User: The target is the sulfur carrier protein ThiS from Bacteroidota.

Target sequence: MKIILNNREEVFEQDKITVNQLLELKSFSFKMLVIKLNGQLIKKTDYDTTFVQDGDDLMVLHLISGG

Starting antibody Fv, with heavy (HC) and light (LC) chains each numbered sequentially: VH: QVQLQESGPGLVKPSETLSLTCTVSGGSVDDEDSYWGWIRQPPGKGLEWIGSILLDDQKNYNPSLKSRVTISVDTSKNQFSLKMNSMTAADTAVYYCARHEFVIHEYHPNNLITYIDYWGQGTLVTVSS VL: QSALTQPPSVSGAPGQRVAISCTGSSANIGGFLGFHWYQQLPRTAPKLLIYGNSKRASGVPDRFSGSQSGTSASLVITGLQPEDEADYFCQSGDEITETMVFGTGTKVTVL

In silico complex, binder last:
Amino acid sequence: MKIILNNREEVFEQDKITVNQLLELKSFSFKMLVIKLNGQLIKKTDYDTTFVQDGDDLMVLHLISGG
Amino acid sequence: QVQLQESGPGLVKPSETLSLTCTVSGGSVDDEDSYWGWIRQPPGKGLEWIGSILLDDQKNYNPSLKSRVTISVDTSKNQFSLKMNSMTAADTAVYYCARHEFVIHEYHPNNLITYIDYWGQGTLVTVSS
Amino acid sequence: QSALTQPPSVSGAPGQRVAISCTGSSANIGGFLGFHWYQQLPRTAPKLLIYGNSKRASGVPDRFSGSQSGTSASLVITGLQPEDEADYFCQSGDEITETMVFGTGTKVTVL
Repeated sequence: MKIILNNREEVFEQDKITVNQLLELKSFSFKMLVIKLNGQLIKKTDYDTTFVQDGDDLMVLHLISGG
Repeated sequence: QVQLQESGPGLVKPSETLSLTCTVSGGSVDDEDSYWGWIRQPPGKGLEWIGSILLDDQKNYNPSLKSRVTISVDTSKNQFSLKMNSMTAADTAVYYCARHEFVIHEYHPNNLITYIDYWGQGTLVTVSS
Repeated sequence: QSALTQPPSVSGAPGQRVAISCTGSSANIGGFLGFHWYQQLPRTAPKLLIYGNSKRASGVPDRFSGSQSGTSASLVITGLQPEDEADYFCQSGDEITETMVFGTGTKVTVL
């Protein structure tokens, strides 16, 4: 699939994956994240049931509590 | 205008649990940009961050306090709360609830930085027998 | 020890300039995360003064300005007024531990 990830084109071998699977593939390990799929906030409880697929726009923002 | 007000007991006995509530008005505790925190200030001293909670139940705590702190949100009452176990005299302080604001980092567009844009008025908690 | 050090006090006469430093103890304190400043008037809650190193919060007069250099920040008050007598706290964070850190605080006295 081909998506926009953090305003840049990204290609994945898979046709669709969950938000959690994408986080694992990208090795995103920050304590706190703000995730928007096509402008919609995705709650942490929905990371395993929300799919990212071809043409999607995904924002994964790292919230560093320190400010 | 968002307003924050702390409520809870002003006096706590040593070894007991502090329980504080922050009531949010002029806004919603469950808005999508909702990041809520607790900060304390011992009398005549500086500010110490206790911890913060993002709406989707992501929490971050001060490592020195983490073992005895819990922060939670009650969306039905438009409130968030602090519990702190095993209180001692060293925990005597003014306790503030707060709202965080986010901005995208100027040079790193994948990172959010945060600061506090609204403070509650504070509530004094004294730990004494 | 605090990870962000400020002078305990500074003073100036009305109309003068005062500056408050805020210095991180290591490269991961303050450098990446930038600095924010809060004013605490006597017996009141803190309020936001400066965010993102140099941006003034709504309603904050132009005589307040902020800057960053490396792991250090500065708050400058020009045209010092009697109502500026307060405690001032910088705030940043530790980018490795992902924690919020407040400075030690500076009391500004107007002579």

All structures here are computed, so every effect on binding is a prediction rather than a measurement.

The first round puts valine in place of HC Phe102, histidine in place of HC Thr114 and tyrosine in place of LC Gly34. What happens?

Advisor: HC Phe102 rests on target Leu63, HC Thr114 on Leu63 and Ser65, and LC Gly34 grazes Gly67 (residues without HC or LC are the target's). The calculation disfavors the set, and no reliable pose emerges. Two larger side chains may crowd the target's tail.

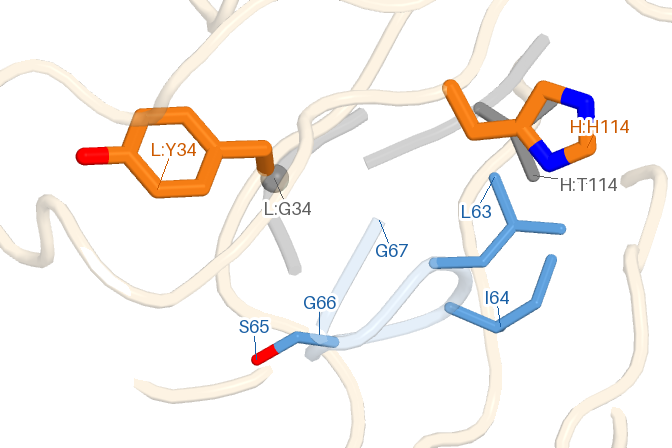
Histidine at HC 114 and tyrosine at LC 34 near Leu63 to Gly67, with old side chains gray, new ones orange and target residues blue. These views use one predicted model apiece and draw its polar contacts as dashes; the text goes by what most predictions agree on, which may be fewer bonds.

User: What about threonine in place of HC Lys59, serine in place of HC Thr114 and alanine in place of LC Gly93?

Advisor: HC Lys59 skims Met32, HC Thr114 meets Leu63 and Ser65, and LC Gly93 skims Gly66. This is predicted to strengthen binding and becomes the best design so far. The new residues make little contact, but HC Asp57 gains hydrogen bonds to Thr45, perhaps through a shift in the fit.

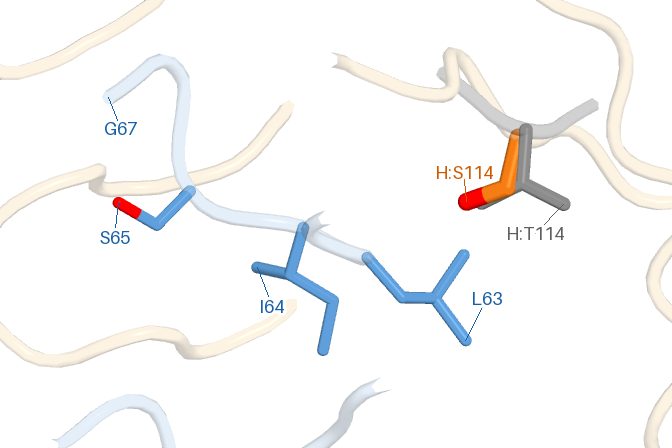
Serine at HC 114 beside Leu63 and Ser65.

User: And leucine in place of HC Phe102, phenylalanine in place of HC Asn111 and arginine in place of LC Glu98?

Advisor: HC Phe102 covers Val34 and Leu63, and HC Asn111 brushes His62 and Ser65. LC Glu98 lies against Phe30 and Lys31, hydrogen-bonding to the lysine's backbone. Binding is predicted to weaken. HC Phe111 reaches His62 and Ile64, but HC Leu102 loses Val34 and LC Arg98 keeps none of the glutamate's contacts. Arginine may sit poorly near Lys31's positive charge.

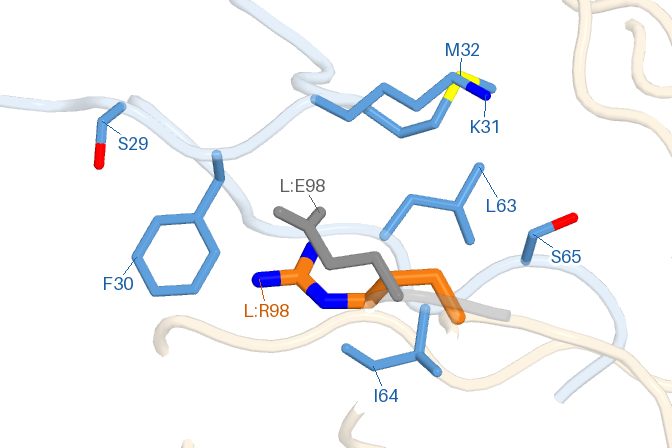
Arginine at LC 98 with Phe30, Lys31 and Ile64.

User: Next come threonine in place of HC Leu55, arginine in place of HC Asn110 and aspartate in place of HC Asn111.

Advisor: HC Leu55 touches Leu41 and Lys43, HC Asn110 touches Asn6 and pairs backbones with His62, and HC Asn111 is peripheral. The calculation sees little difference, so nothing is kept. HC Arg110 approaches the like-charged Arg8, and Lys43 trades its salt bridge from HC Asp56 to HC Asp30. Gains and losses may cancel.

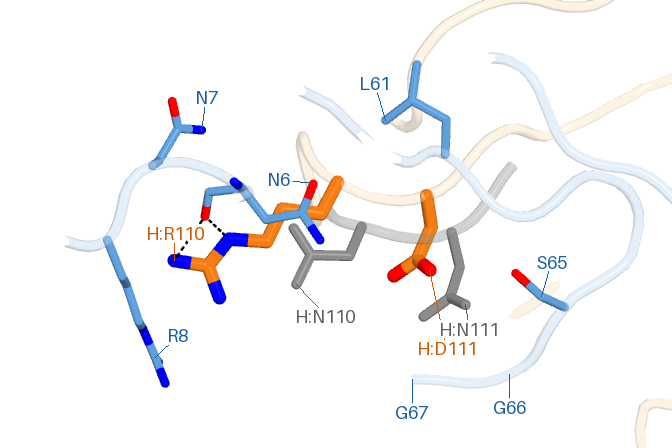
Arginine at HC 110 and aspartate at HC 111 near Asn6, Arg8 and Ser65.

User: How about threonine in place of HC Leu54, proline in place of HC Phe102 and aspartate in place of LC Thr97?

Advisor: HC Leu54 leans on Met32, HC Phe102 on Val34 and Leu63, and LC Thr97's backbone bonds to Lys31. The trio is disfavored by the calculation. That bond survives, but both smaller HC residues only graze the target, probably leaving its hydrophobic patch less covered.

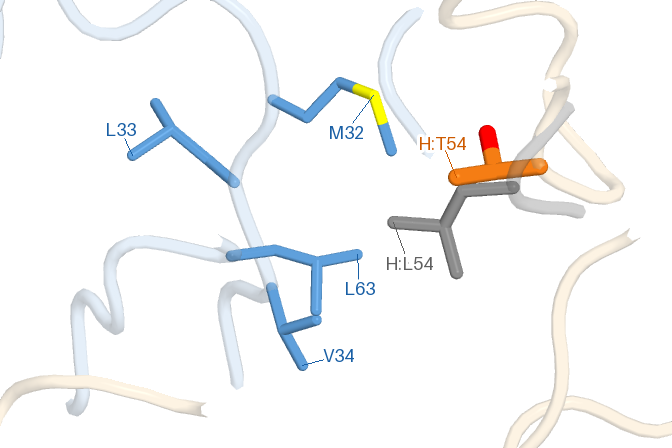
Threonine at HC 54 with Met32, Val34 and Leu63.

User: Suppose we put phenylalanine in place of HC Leu55, leucine in place of HC Asp56 and proline in place of HC Gln58.

Advisor: HC Leu55 contacts Leu41 and Lys43, and HC Asp56 forms a salt bridge with Lys43. HC Gln58 touches Lys44 and hydrogen-bonds to Tyr47 and Leu33's backbone. Predicted binding weakens sharply, with no dependable pose. The new side chains cannot supply those polar bonds, and proline may distort the loop.

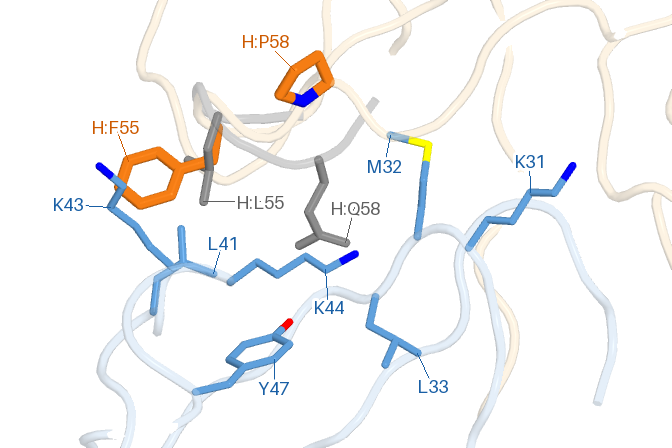
Proline at HC 58 and phenylalanine at HC 55, overlaid on the earlier pose, near Leu33, Lys43 and Tyr47.

User: What follows from alanine in place of HC Tyr35, glutamate in place of HC Leu55 and arginine in place of HC Asn111?

Advisor: HC Tyr35 sits on Leu63, HC Leu55 on Leu41 and Lys43, and HC Asn111 just reaches His62 and Ser65. Predicted binding is essentially unchanged, and the best design so far stands. All three replacements touch lightly, while new contacts from HC Ser52 to Ser65 and HC Leu54 to Leu63 may compensate.

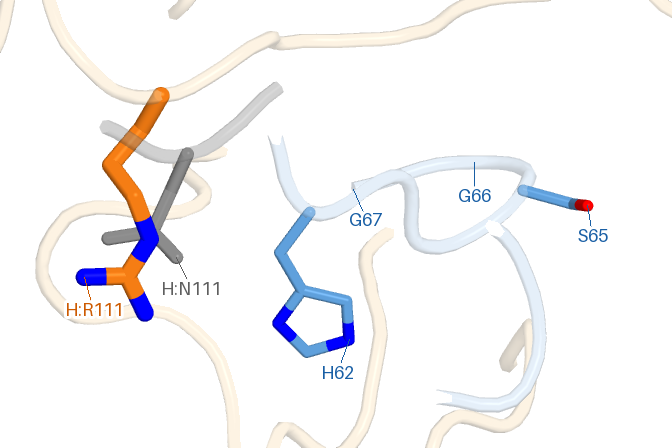
Arginine at HC 111 near His62 and Ser65.

User: Now take glycine in place of HC Asp57, phenylalanine in place of HC Asn111 and arginine in place of LC Glu95.

Advisor: HC Asp57 touches Lys43 and hydrogen-bonds with Lys44 and Thr45. HC Asn111 makes only glancing contact, and LC Glu95 nothing steady. The calculation favors this combination, which is carried forward. HC Gly57 lets go, but HC Asp56 takes over the bond to Lys44's backbone, and HC Phe111 settles against Phe30, His62 and Ile64. That packing plausibly helps, though the same ring appeared in a disfavored set earlier.

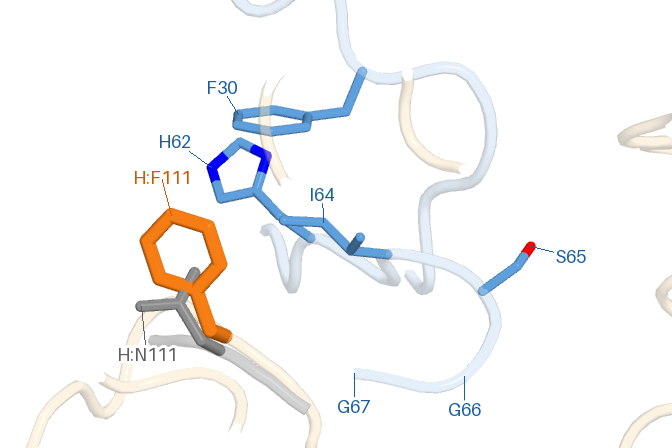
Phenylalanine at HC 111 with Phe30, His62 and Ile64.

User: And glycine in place of HC Asn110, aspartate in place of LC Gly31 and serine in place of LC Met100?

Advisor: HC Asn110 hydrogen-bonds to Asn6 and His62's backbone, LC Gly31 has no steady partner, and LC Met100 rests on Gly66. Stronger binding is predicted, so all three stay. HC Gly110 adds a second bond to His62, LC Ser100 bonds to Ser65's backbone, and LC Asp31 remains unengaged. Smaller residues may let the backbones fit more closely.

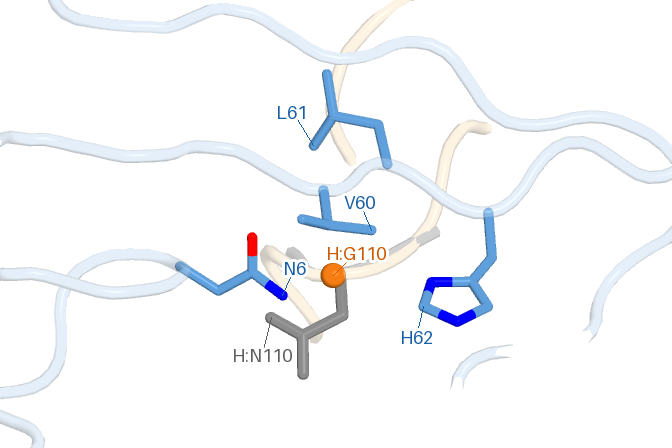
Glycine at HC 110 near Asn6 and His62.

User: What of phenylalanine in place of HC Tyr35, proline in place of HC Ser52 and glycine in place of HC Asn60?

Advisor: All three originals touch Met32. HC Tyr35 and HC Ser52 also hydrogen-bond to Ser65, the tyrosine meets Leu63, and HC Asn60 meets Lys31. These changes are predicted to weaken binding. Both bonds to Ser65 vanish with the hydroxyls, and HC Gly60 scarcely reaches Met32. Ser65 may need polar partners.

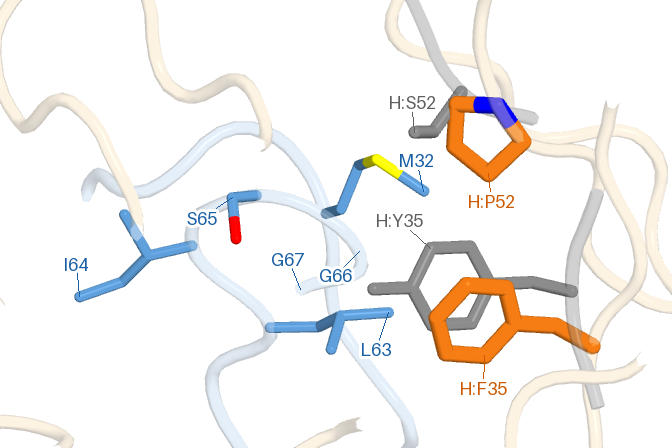
Phenylalanine at HC 35 and proline at HC 52 around Met32 and Ser65.

User: Consider asparagine in place of HC Tyr35, serine in place of HC Gly110 and glutamine in place of HC Leu112.

Advisor: HC Tyr35 contacts Met32, Leu63 and Ser65. HC Gly110 and HC Leu112 pair with His62's backbone, and the leucine nestles among Val34, Leu61 and Leu63. The calculation strongly disfavors this and finds no convincing pose. Polar glutamine in that hydrophobic patch is a likely cause, though it is not tested alone.

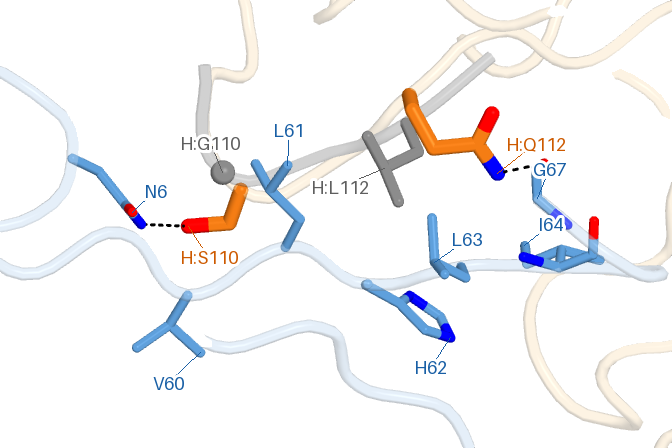
Glutamine at HC 112 and serine at HC 110 near Leu61, His62 and Leu63.

User: Then serine in place of HC Tyr35, glutamine in place of HC Leu55 and glutamate in place of HC His100?

Advisor: HC Tyr35 has those same contacts, HC Leu55 now has no steady ones, and HC His100 skims Ser65. Favored by the calculation, this becomes the best design so far. HC Ser35 and HC Gln55 touch lightly, while HC Glu100 hydrogen-bonds to Ser65, perhaps standing in for the tyrosine. Salt bridges also form from HC Asp30 to Lys43 and HC Asp33 to Lys36.

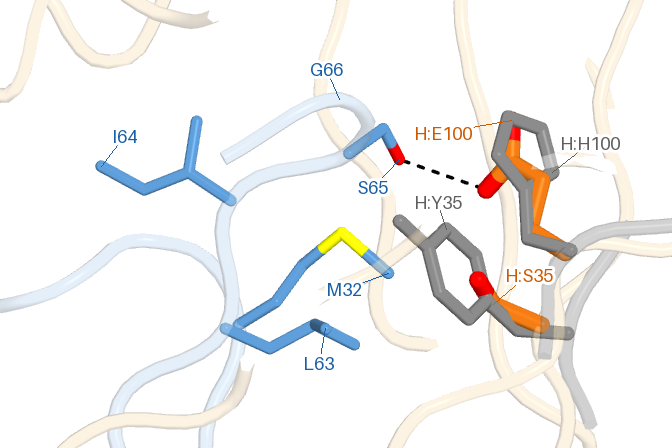
Serine at HC 35 and glutamate at HC 100 around Leu63 and Ser65.

User: How do asparagine in place of HC Leu54, glutamate in place of HC Gly110 and valine in place of LC Leu33 fare?

Advisor: HC Leu54 spans Met32, Val34 and Leu63, HC Gly110 bonds twice to His62, and LC Leu33 meets Ile64 and Gly67. Much weaker binding is predicted. LC Val33 preserves its contacts, but HC Asn54 keeps only Met32, HC Glu110 keeps one His62 bond, and both new salt bridges disappear. Lost hydrophobic packing probably contributes.

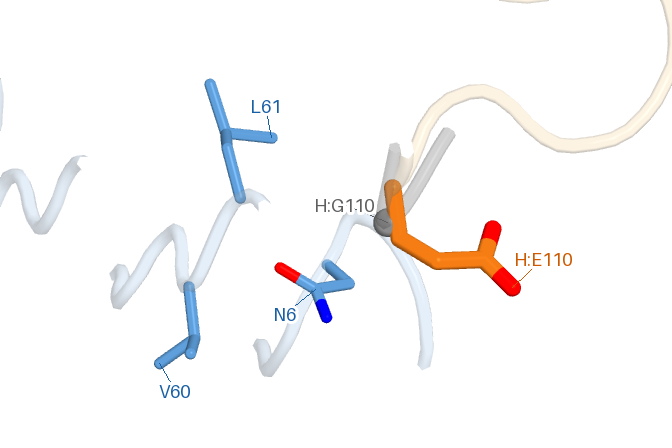
Glutamate at HC 110 beside Asn6 and Leu61.

User: What about lysine in place of HC Leu54, tyrosine in place of HC Ser114 and serine in place of LC Arg95?

Advisor: HC Leu54 covers the hydrophobic patch, HC Ser114 touches Ser65 and pairs backbones with Gly66 and Gly67, and LC Arg95 brushes Phe30 and Ile64. The set is heavily disfavored by the calculation, with no trustworthy pose. A charge on the patch or a bulky ring against the tail could each explain it.

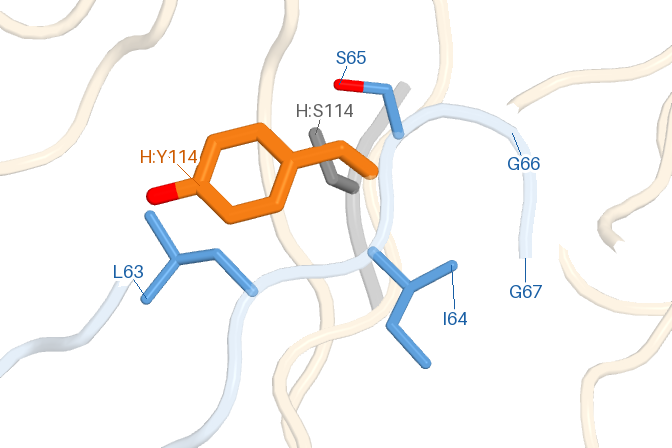
Tyrosine at HC 114 near Ser65, Gly66 and Gly67.

User: And leucine in place of HC Ile104, leucine in place of LC Gln91 and threonine in place of LC Glu98?

Advisor: HC Ile104 touches Leu61 and LC Gln91 touches Gly66. LC Glu98 contacts Phe30, Lys31 and Ile64, bonding to Lys31's backbone. Binding is predicted to weaken greatly. HC Leu104 holds Leu61 and LC Leu91 shifts to Gly67, but LC Thr98 retains only Ile64, probably being too short to reach Lys31.

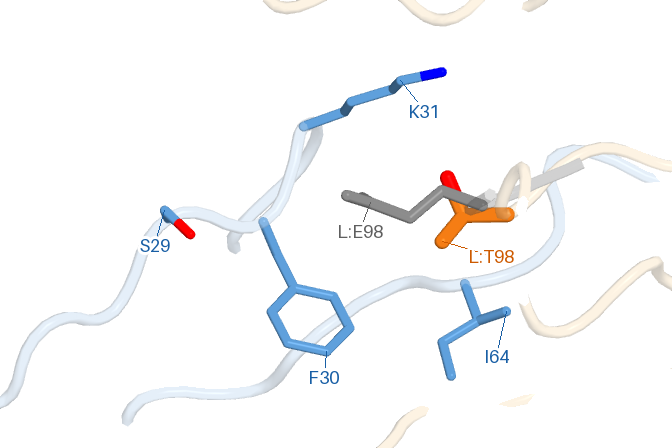
Threonine at LC 98 with Phe30, Lys31 and Ile64.

User: Take asparagine in place of HC Leu54, valine in place of LC Arg95 and glutamine in place of LC Glu98.

Advisor: HC Leu54 lies across Met32, Val34 and Leu63, LC Arg95 grazes Phe30 and Ile64, and LC Glu98 grips Lys31. The calculation disfavors this by a wide margin. LC Val95 meets Ile64, and LC Gln98 keeps the backbone bond but not the packing on Lys31. HC Asn54 again gives up Val34 and Leu63, which may matter alongside the lost charge at LC 98.

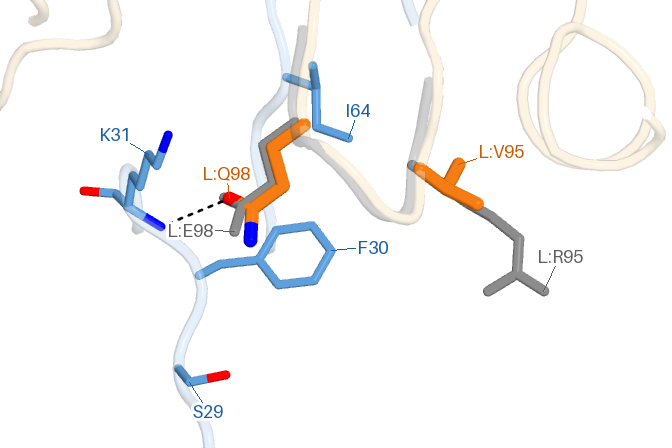
Glutamine at LC 98 and valine at LC 95 near Phe30, Lys31 and Ile64.

User: What happens with isoleucine in place of HC Thr59, asparagine in place of HC Phe111 and proline in place of HC Ser114?

Advisor: HC Thr59 skims Lys31 and Met32, HC Phe111 rests on Phe30 and His62, and HC Ser114 pairs with the tail's backbone. Predicted binding falls steeply, and no pose is credible. Proline lacks a backbone NH, which could break that pairing, and the aromatic ring is gone too.

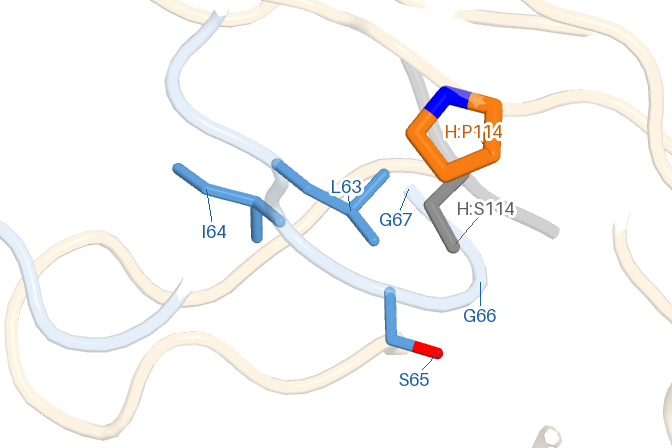
Proline at HC 114 beside Ser65, Gly66 and Gly67.

User: Which design comes out best, and what does this target want?

Advisor: The design from round twelve, which includes the changes of rounds two, eight and nine, is predicted to bind far more strongly than the start: VH: QVQLQESGPGLVKPSETLSLTCTVSGGSVDDEDSSWGWIRQPPGKGLEWIGSILQDGQTNYNPSLKSRVTISVDTSKNQFSLKMNSMTAADTAVYYCAREEFVIHEYHPGFLISYIDYWGQGTLVTVSS VL: QSALTQPPSVSGAPGQRVAISCTGSSANIGDFLGFHWYQQLPRTAPKLLIYGNSKRASGVPDRFSGSQSGTSASLVITGLQPEDEADYFCQSADRITETSVFGTGTKVTVL

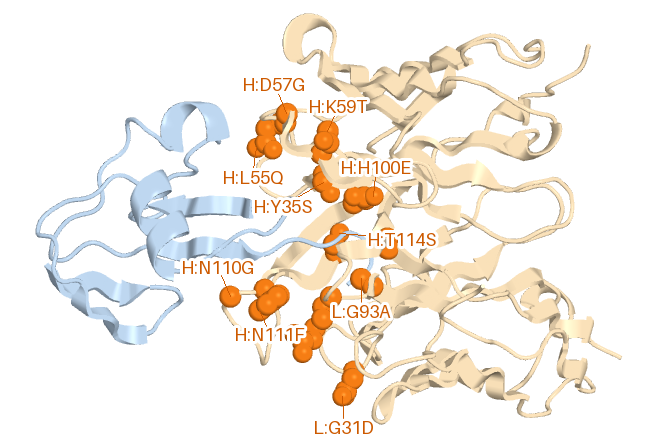
The final complex, target pale blue and binder pale orange, with changed side chains as orange spheres.

Since changes always come in threes, single positions are judged by inference. The predictions favor hydrophobic cover over Met32, Val34, Leu61 and Leu63, supplied by HC Leu54, Phe102, Ile104 and Leu112, with HC Phe111 against Phe30 and His62.

Along the target's tail, they favor small residues and backbone pairing: HC Gly110 and Leu112 with His62, and HC Ser114 with Gly66 and Gly67. Polar partners for Ser65 come from HC Ser52, HC Glu100 and LC Ser100. Around the edges, the favored design has acids near lysines, with LC Glu98 at Lys31, HC Asp30 at Lys43 and HC Asp33 at Lys36, while HC Gln58 bonds to Leu33's backbone.

The predictions argue against polar residues at HC 54 or 112, shrinking HC Phe102, rings at HC 114, replacing LC Glu98, and stripping Ser65 of its hydrogen bonds.